# Side-chain swaps in a minibinder against an HTH hxlR-type domain-containing protein

The target was an HTH hxlR-type domain-containing protein from Lactobacillaceae.

Target sequence: MVMRDLNMGTKAGLAVISDKWSALILLNLTGDYQGFMTLRESVRGIGTFKLLIKLATLTRLGLVADTSDYQYKLTLDGQYFQQVLLNLDGWGDRQLRQTTRLSLTNH

Starting binder sequence: PDAFLVELFLESDDEEDKVDFVQFMAEHLQPADRPVDTDDPEAVVRFVVDRSRELAEGHPEADEVVELARQAAEALVERRAQ

The predicted pose of the binder on its target:
């Protein structure tokens, strides 16, 4: 099959991945609720209301669940998406080690 | 009213974070049955003032919250005009 453009599912996934803050937020959540302040400390450098904006978007996408008292967790779909991010990181990490090994071998 | 959100806003000393608060209100706190015309600067500022007053209802710093939110909304509107 020849793909002439990305399908909508791929475009949606890439939009989430391409946003640094959304990816970092998803990587710092678990399937258990944690508080807003703890999450803000984990996502180093994010502004308070930037974090609220990103959490609201991720909740609307069905990746995050929230409570009225500012607790947050990954949904099942969010845990699946986190694994996609971890797999991407795993590929990149292998690529970086391969490049480093080739450099050391060629010296 | 939402004392946690209000305290976070008052705690912020960063102009960009206060502008992000206004963006958060406009995108995630407006009622579905009365959306704000984001192309009308006066409507945006009015919404921010009214919504921040609702959020800060009963808070001892409510007047300060509303004034700071107004200033942030005016800054956001001015940036969009440039």
């Amino acid at each position: 099959m020849v793909m002439r453009d990305l399908n909508m599912g791929t475009k949606a996934g890439l939009a989430v991945i391409s946003d640094k803050w959304s990816a970092l937020i998803l990587l710092n959540l678990t399937g258990d609720y944690q508080g807003f302040m703890t999450l803000r400390e984990s996502v180093r450098g994010i502004g308070t209301f930037k974090l609220l904006i990103k959490l609201a978007t991720l909740t609307r996408l069905g990746l995050v669940a929230d409570t009225s008292d500012y607790q947050y967790k990954l949904t099942l779909d969010g845990q699946y998406f986190q694994q996609v991010l971890l797999n991407l990181d795993g590929w990149g990490d292998r690529q970086l080690r391969q490049t480093t090994r080739l450099s050391l071998t060629n010296h | 009213p939402d004392a946690f959100l209000v305290e976070l806003f008052l705690e912020s000393d960063d102009e960009e974070d206060k502008v992000d608060f206004v963006q958060f209100m406009a995108e995630h706190l407006q009622p579905a049955d009365r959306p704000v015309d984001t192309d009308d600067p006066e409507a945006v500022v009015r919404f921010v003032v009214d919504r921040s007053r609702e959020l800060a209802e009963g808070h001892p710093e409510a007047d300060e919250v509303v004034e700071l939110a107004r200033q942030a909304a005016e800054a956001l509107v001015e940036r969009r005009a440039q």

All structures and binding outcomes described here were computed, and none was measured.

Trial 1. The swap V19I, in the binder's second helix, left predicted affinity about the same, and the starting design remained the running best. Neither valine nor isoleucine made lasting contact with the target, so the added carbon presumably had little to act on. A hydrogen bond from binder H28 to target R60 disappeared without evident cost.

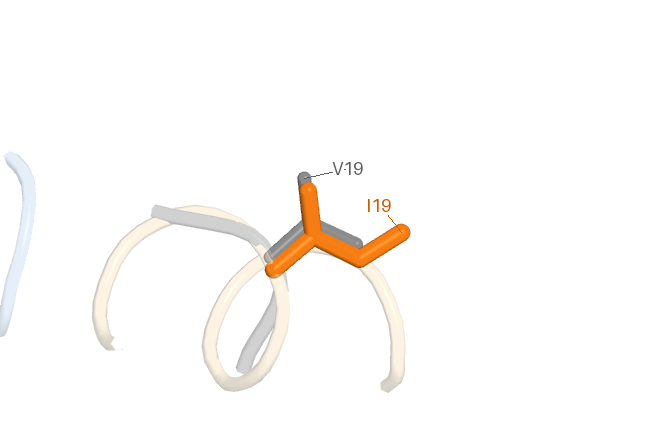
Binder swap V19I, old side chain gray and new orange; target residues, blue in other close-ups, are too distant to be drawn. In every panel, a dashed line is a polar contact in that particular model; the description keeps to bonds found in a majority of the models.

Trial 2. With D17E, also in the second helix, predicted affinity fell, and aspartate was kept. It had rested against target T48 and F49 and hydrogen-bonded to their backbone. Glutamate only grazed these residues and G47, while binder F9 lost contact with target F49. In this setting, the extra methylene probably carried the carboxylate out of position.

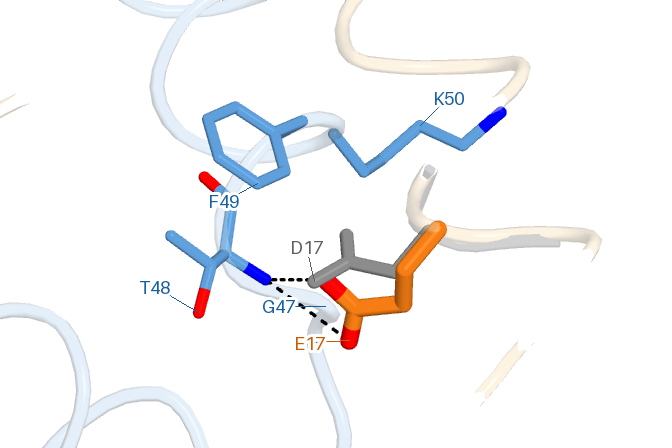
D17E beside target G47, T48, F49 and K50.

Trial 3. D2R, in the binder's N-terminal loop, was expected to reduce affinity greatly and was discarded. Aspartate had both lain against target Y70 and hydrogen-bonded to it, whereas arginine found no stable partner. The bond from binder H28 to target R60 was also lost. A long, positive hydrogen-bond donor was apparently a poor substitute for a short acceptor.

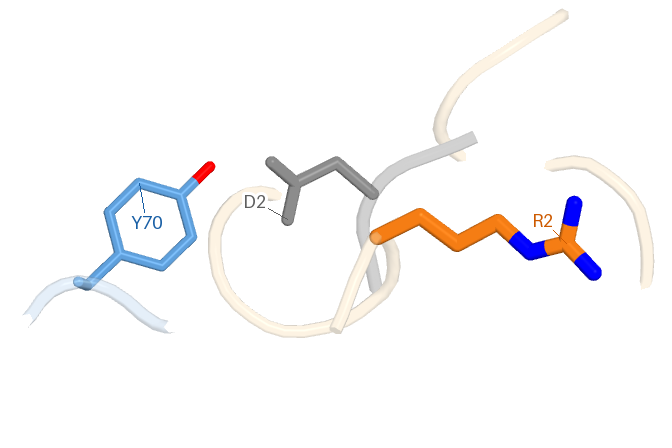
D2R beside target Y70.

Trial 4. F9L, in the first helix, was superior by the score and became the running best. Both side chains leaned on target F49, and the gain came despite loss of the bond between binder H28 and target R60. The smaller leucine may have fitted more easily against the aromatic ring, although the contacts did not establish why.

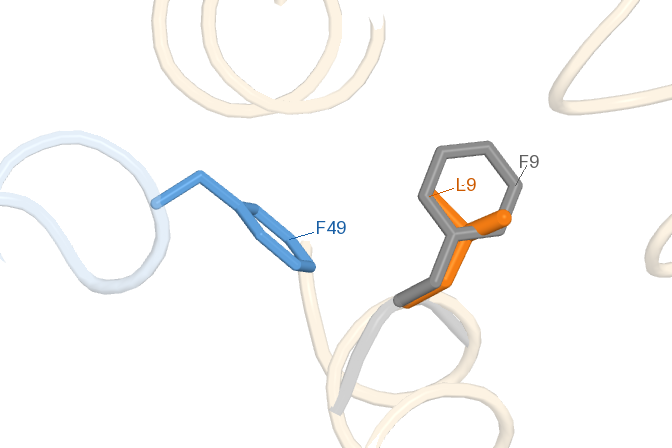
F9L beside target F49.

Trial 5. On the swap L5A, in the first helix, predicted affinity fell steeply, so leucine stayed. It had only brushed target F49, L52 and Y70, yet with alanine the binder could not be placed reliably on the target. Leucine may have filled space between these residues or supported the binder's own helices, roles for which a methyl group would be too small.

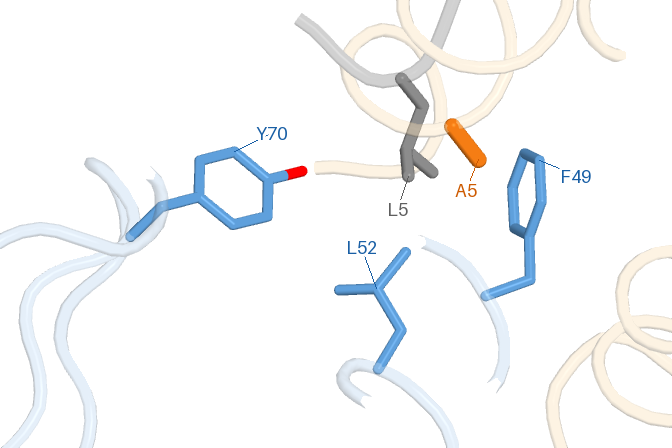
L5A with target F49, L52 and Y70.

Trial 6. The pair D17E/F21Y, in the second helix, left predicted affinity essentially unchanged and was not adopted. This time glutamate preserved the contacts with target G47, T48 and F49, including the backbone hydrogen bonds, and tyrosine met target F49 as phenylalanine had. Glutamate could therefore be accommodated, but both F21Y and the inherited F9L distinguished this design from that of trial 2, so the cause remained open.

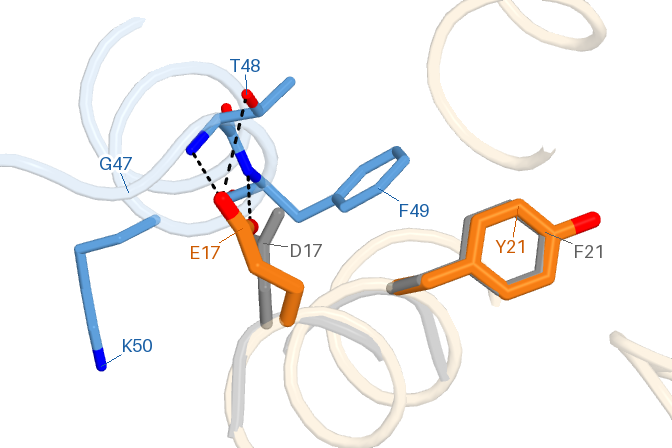
D17E/F21Y with target G47, T48, F49 and K50.

Trial 7. P1S, at the binder's N-terminus, was level with the running best by the score, and proline was retained. Neither residue engaged the target steadily, which may explain why this position tolerated a swap when its neighbor, binder D2, had not.

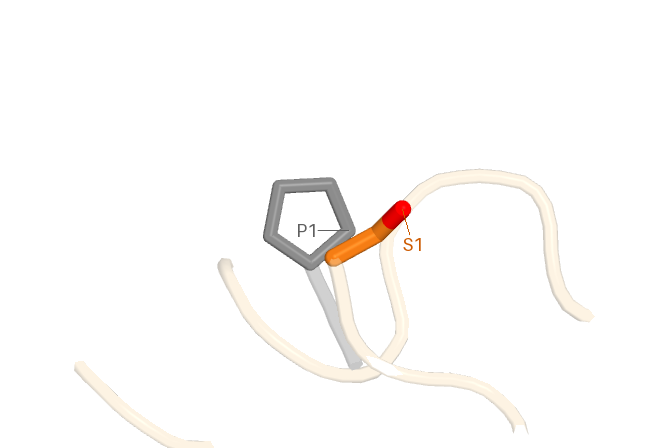
P1S, with no target residue near enough to be drawn.

Trial 8. With V19A, predicted affinity rose, and the swap joined F9L in the running best. Alanine, like valine, had no lasting target contact, but the adjacent binder D20 now settled against target K50 and I53, while binder D17 lost its packing against target T48. Alanine favors helices more than the β-branched valine and isoleucine do. An indirect effect through the second helix would thus fit both this result and trial 1.

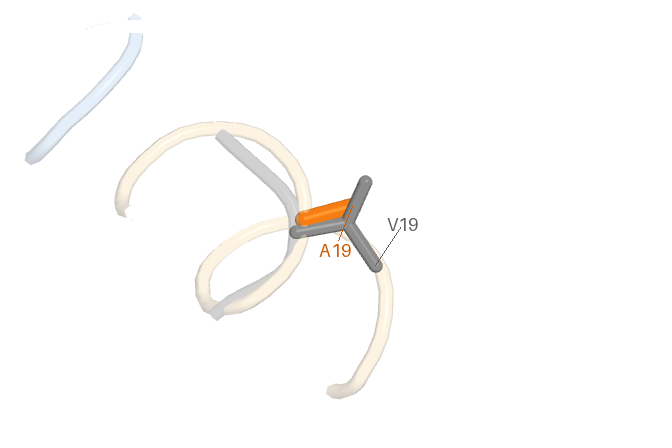
V19A, with no target residue in drawing range.

Trial 9. F21I/H28W, both in the second helix, was far inferior by the score and was dropped. In the running best, binder F21 lay against target F49, and binder H28 touched target A56 and was again hydrogen-bonded to R60. After the swaps, no dependable bound arrangement emerged. Losing the ring at position 21, adding bulk at position 28, or both could have been responsible.

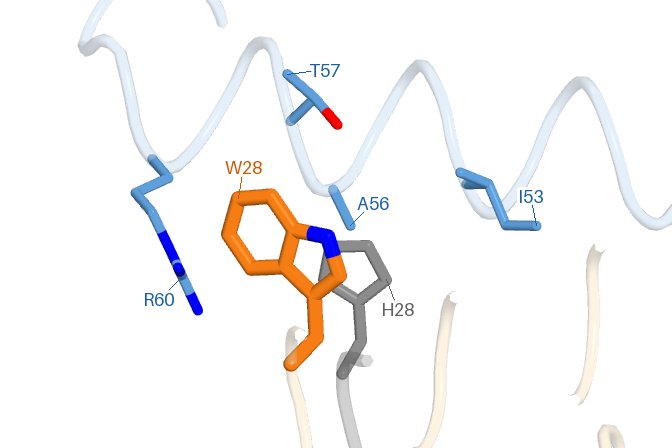
The H28W swap with target I53, A56, T57 and R60.

Trial 10. F24W, in the second helix, was expected to reduce affinity sharply, and phenylalanine stayed. Both rings sat against target L52 and I53. Elsewhere, binder D17 gained packing against target G47 and T48, but binder L8 lost contact with target F49. The larger indole may have shifted the binder on this hydrophobic surface, although the contacts alone hardly accounted for so large a loss.

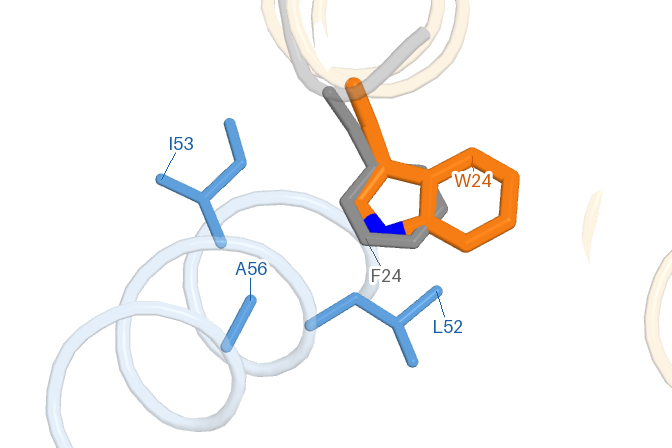
F24W with target L52, I53 and A56.

Trial 11. H28E made no appreciable difference to predicted affinity and was not carried forward. Glutamate kept the contact with target A56 and replaced histidine's hydrogen bond to target R60 with a salt bridge. Pairing charges requires partly stripping them of water, a cost that may have cancelled the attraction.

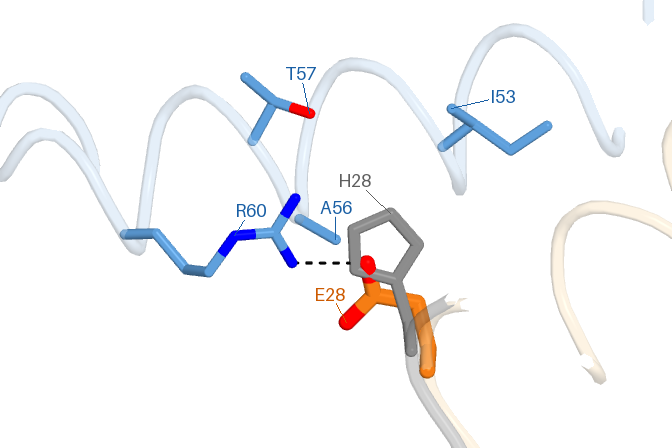
H28E with target I53, A56, T57 and R60.

Trial 12. After A32P, in a binder loop, predicted affinity held steady, and the running best stood. Neither residue had a persistent target partner. Binder D17 regained its packing against target T48, but neither that nor any stiffening of the loop by proline brought a visible benefit.

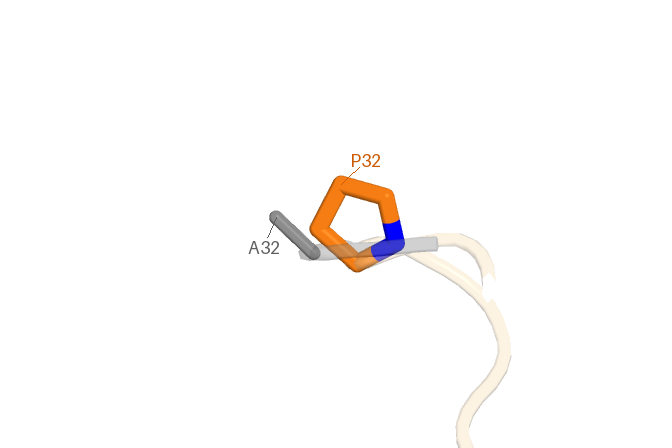
A32P, with no target residue close enough to appear.

Trial 13. V65A, in the fourth helix, was about neutral by the score and was set aside. The position made no sustained target contact before or after, although binder D17 again picked up packing against target T48. The same exchange had helped at position 19, so its value apparently depended on location.

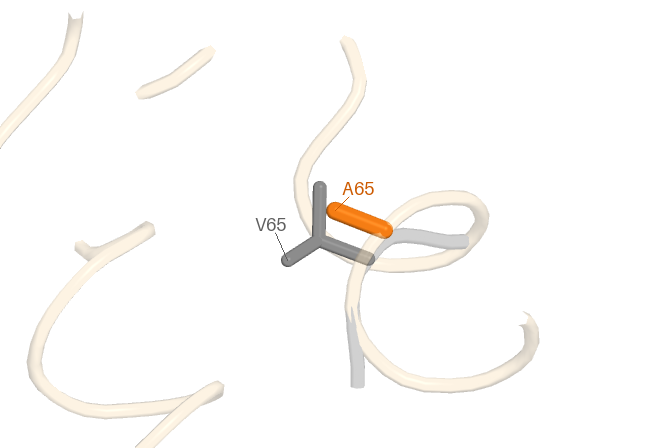
V65A, with no target residue near enough to be shown.

Trial 14. Q23L/H28I, in the second helix, was expected to enhance affinity, and both swaps entered the running best. Leucine only skimmed target I53, against which glutamine had packed. Isoleucine kept the contact with target A56 but gave up the hydrogen bond to R60, and binder D17 gained packing against target G47 and T48. Nonpolar side chains plausibly suited the surface around target I53 and A56, but neither swap was tested alone.

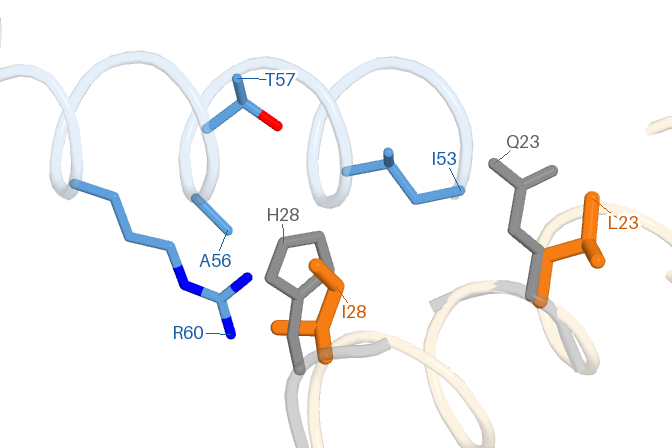
Q23L/H28I with target I53, A56, T57 and R60.

Trial 15. With L5F/I28G, spanning the first two helices, predicted affinity fell, and the pair was rejected. Phenylalanine made fuller contact with target F49 and L52 than leucine had, and binder L9 gained contact with target F49 as binder L8 lost it. Glycine abandoned target A56 and may also have loosened its helix. The loss could not be assigned to either swap, but closer packing at position 5 did not prevent it.

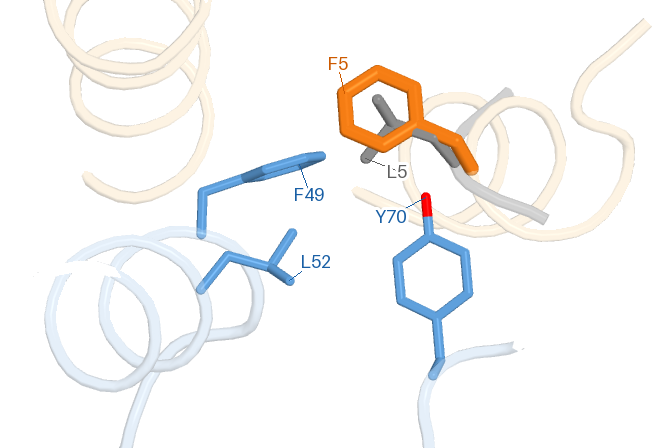
The L5F swap with target F49, L52 and Y70.

Trial 16. F24Y left predicted affinity much as it was, and phenylalanine was retained. Tyrosine rested on the same target residues, L52 and I53. Taken with trial 10, this suggested that the site accepted a six-membered ring with or without a hydroxyl, but not the broader indole.

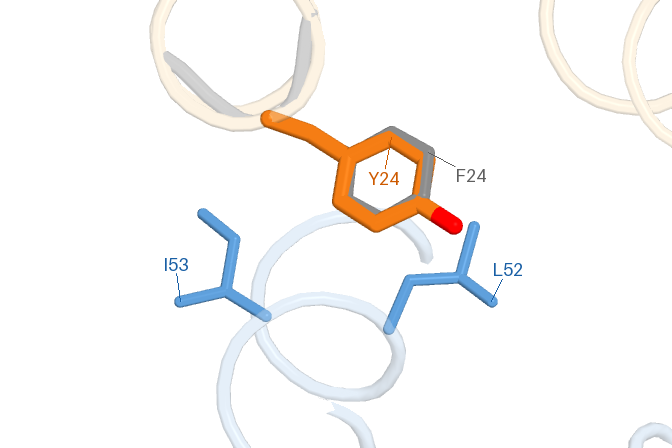
F24Y with target L52 and I53.

The best design overall came from trial 14 and carried F9L/V19A/Q23L/H28I. It was far superior to the starting design by the score, and its interface was modelled with confidence.

Final binder sequence: PDAFLVELLLESDDEEDKADFVLFMAEILQPADRPVDTDDPEAVVRFVVDRSRELAEGHPEADEVVELARQAAEALVERRAQ

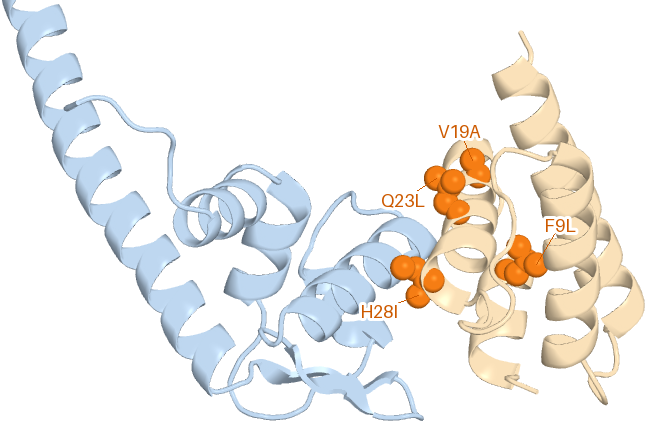
The final complex, with the target pale blue, the binder pale orange and side chains that differ from the start as orange spheres.

The predictions favored a binder that covered the target's hydrophobic surface with two helices. From the first, F4 met target F36, M37 and Y70, and L8 met target F36, T48 and F49. From the second, F21 met target F49, F24 met target L52 and I53, and I28 met target A56. Leucine was preferred to phenylalanine at binder position 9, and alanine to valine at 19, while nonpolar residues at 23 and 28 were favored as a pair.

Acidic binder residues supplied the polar contacts. D2 hydrogen-bonded to target Y70, and D17 to the backbone of target T48 and F49, where aspartate was more dependable than glutamate. Binder E11 and D20 formed salt bridges with target R40 and K50, respectively, although neither was tested by a swap.

The predictions argued most strongly against arginine at binder position 2, alanine at 5, tryptophan at 24 and the pair F21I/H28W, and also against L5F/I28G. A polar link to target R60 appeared dispensable.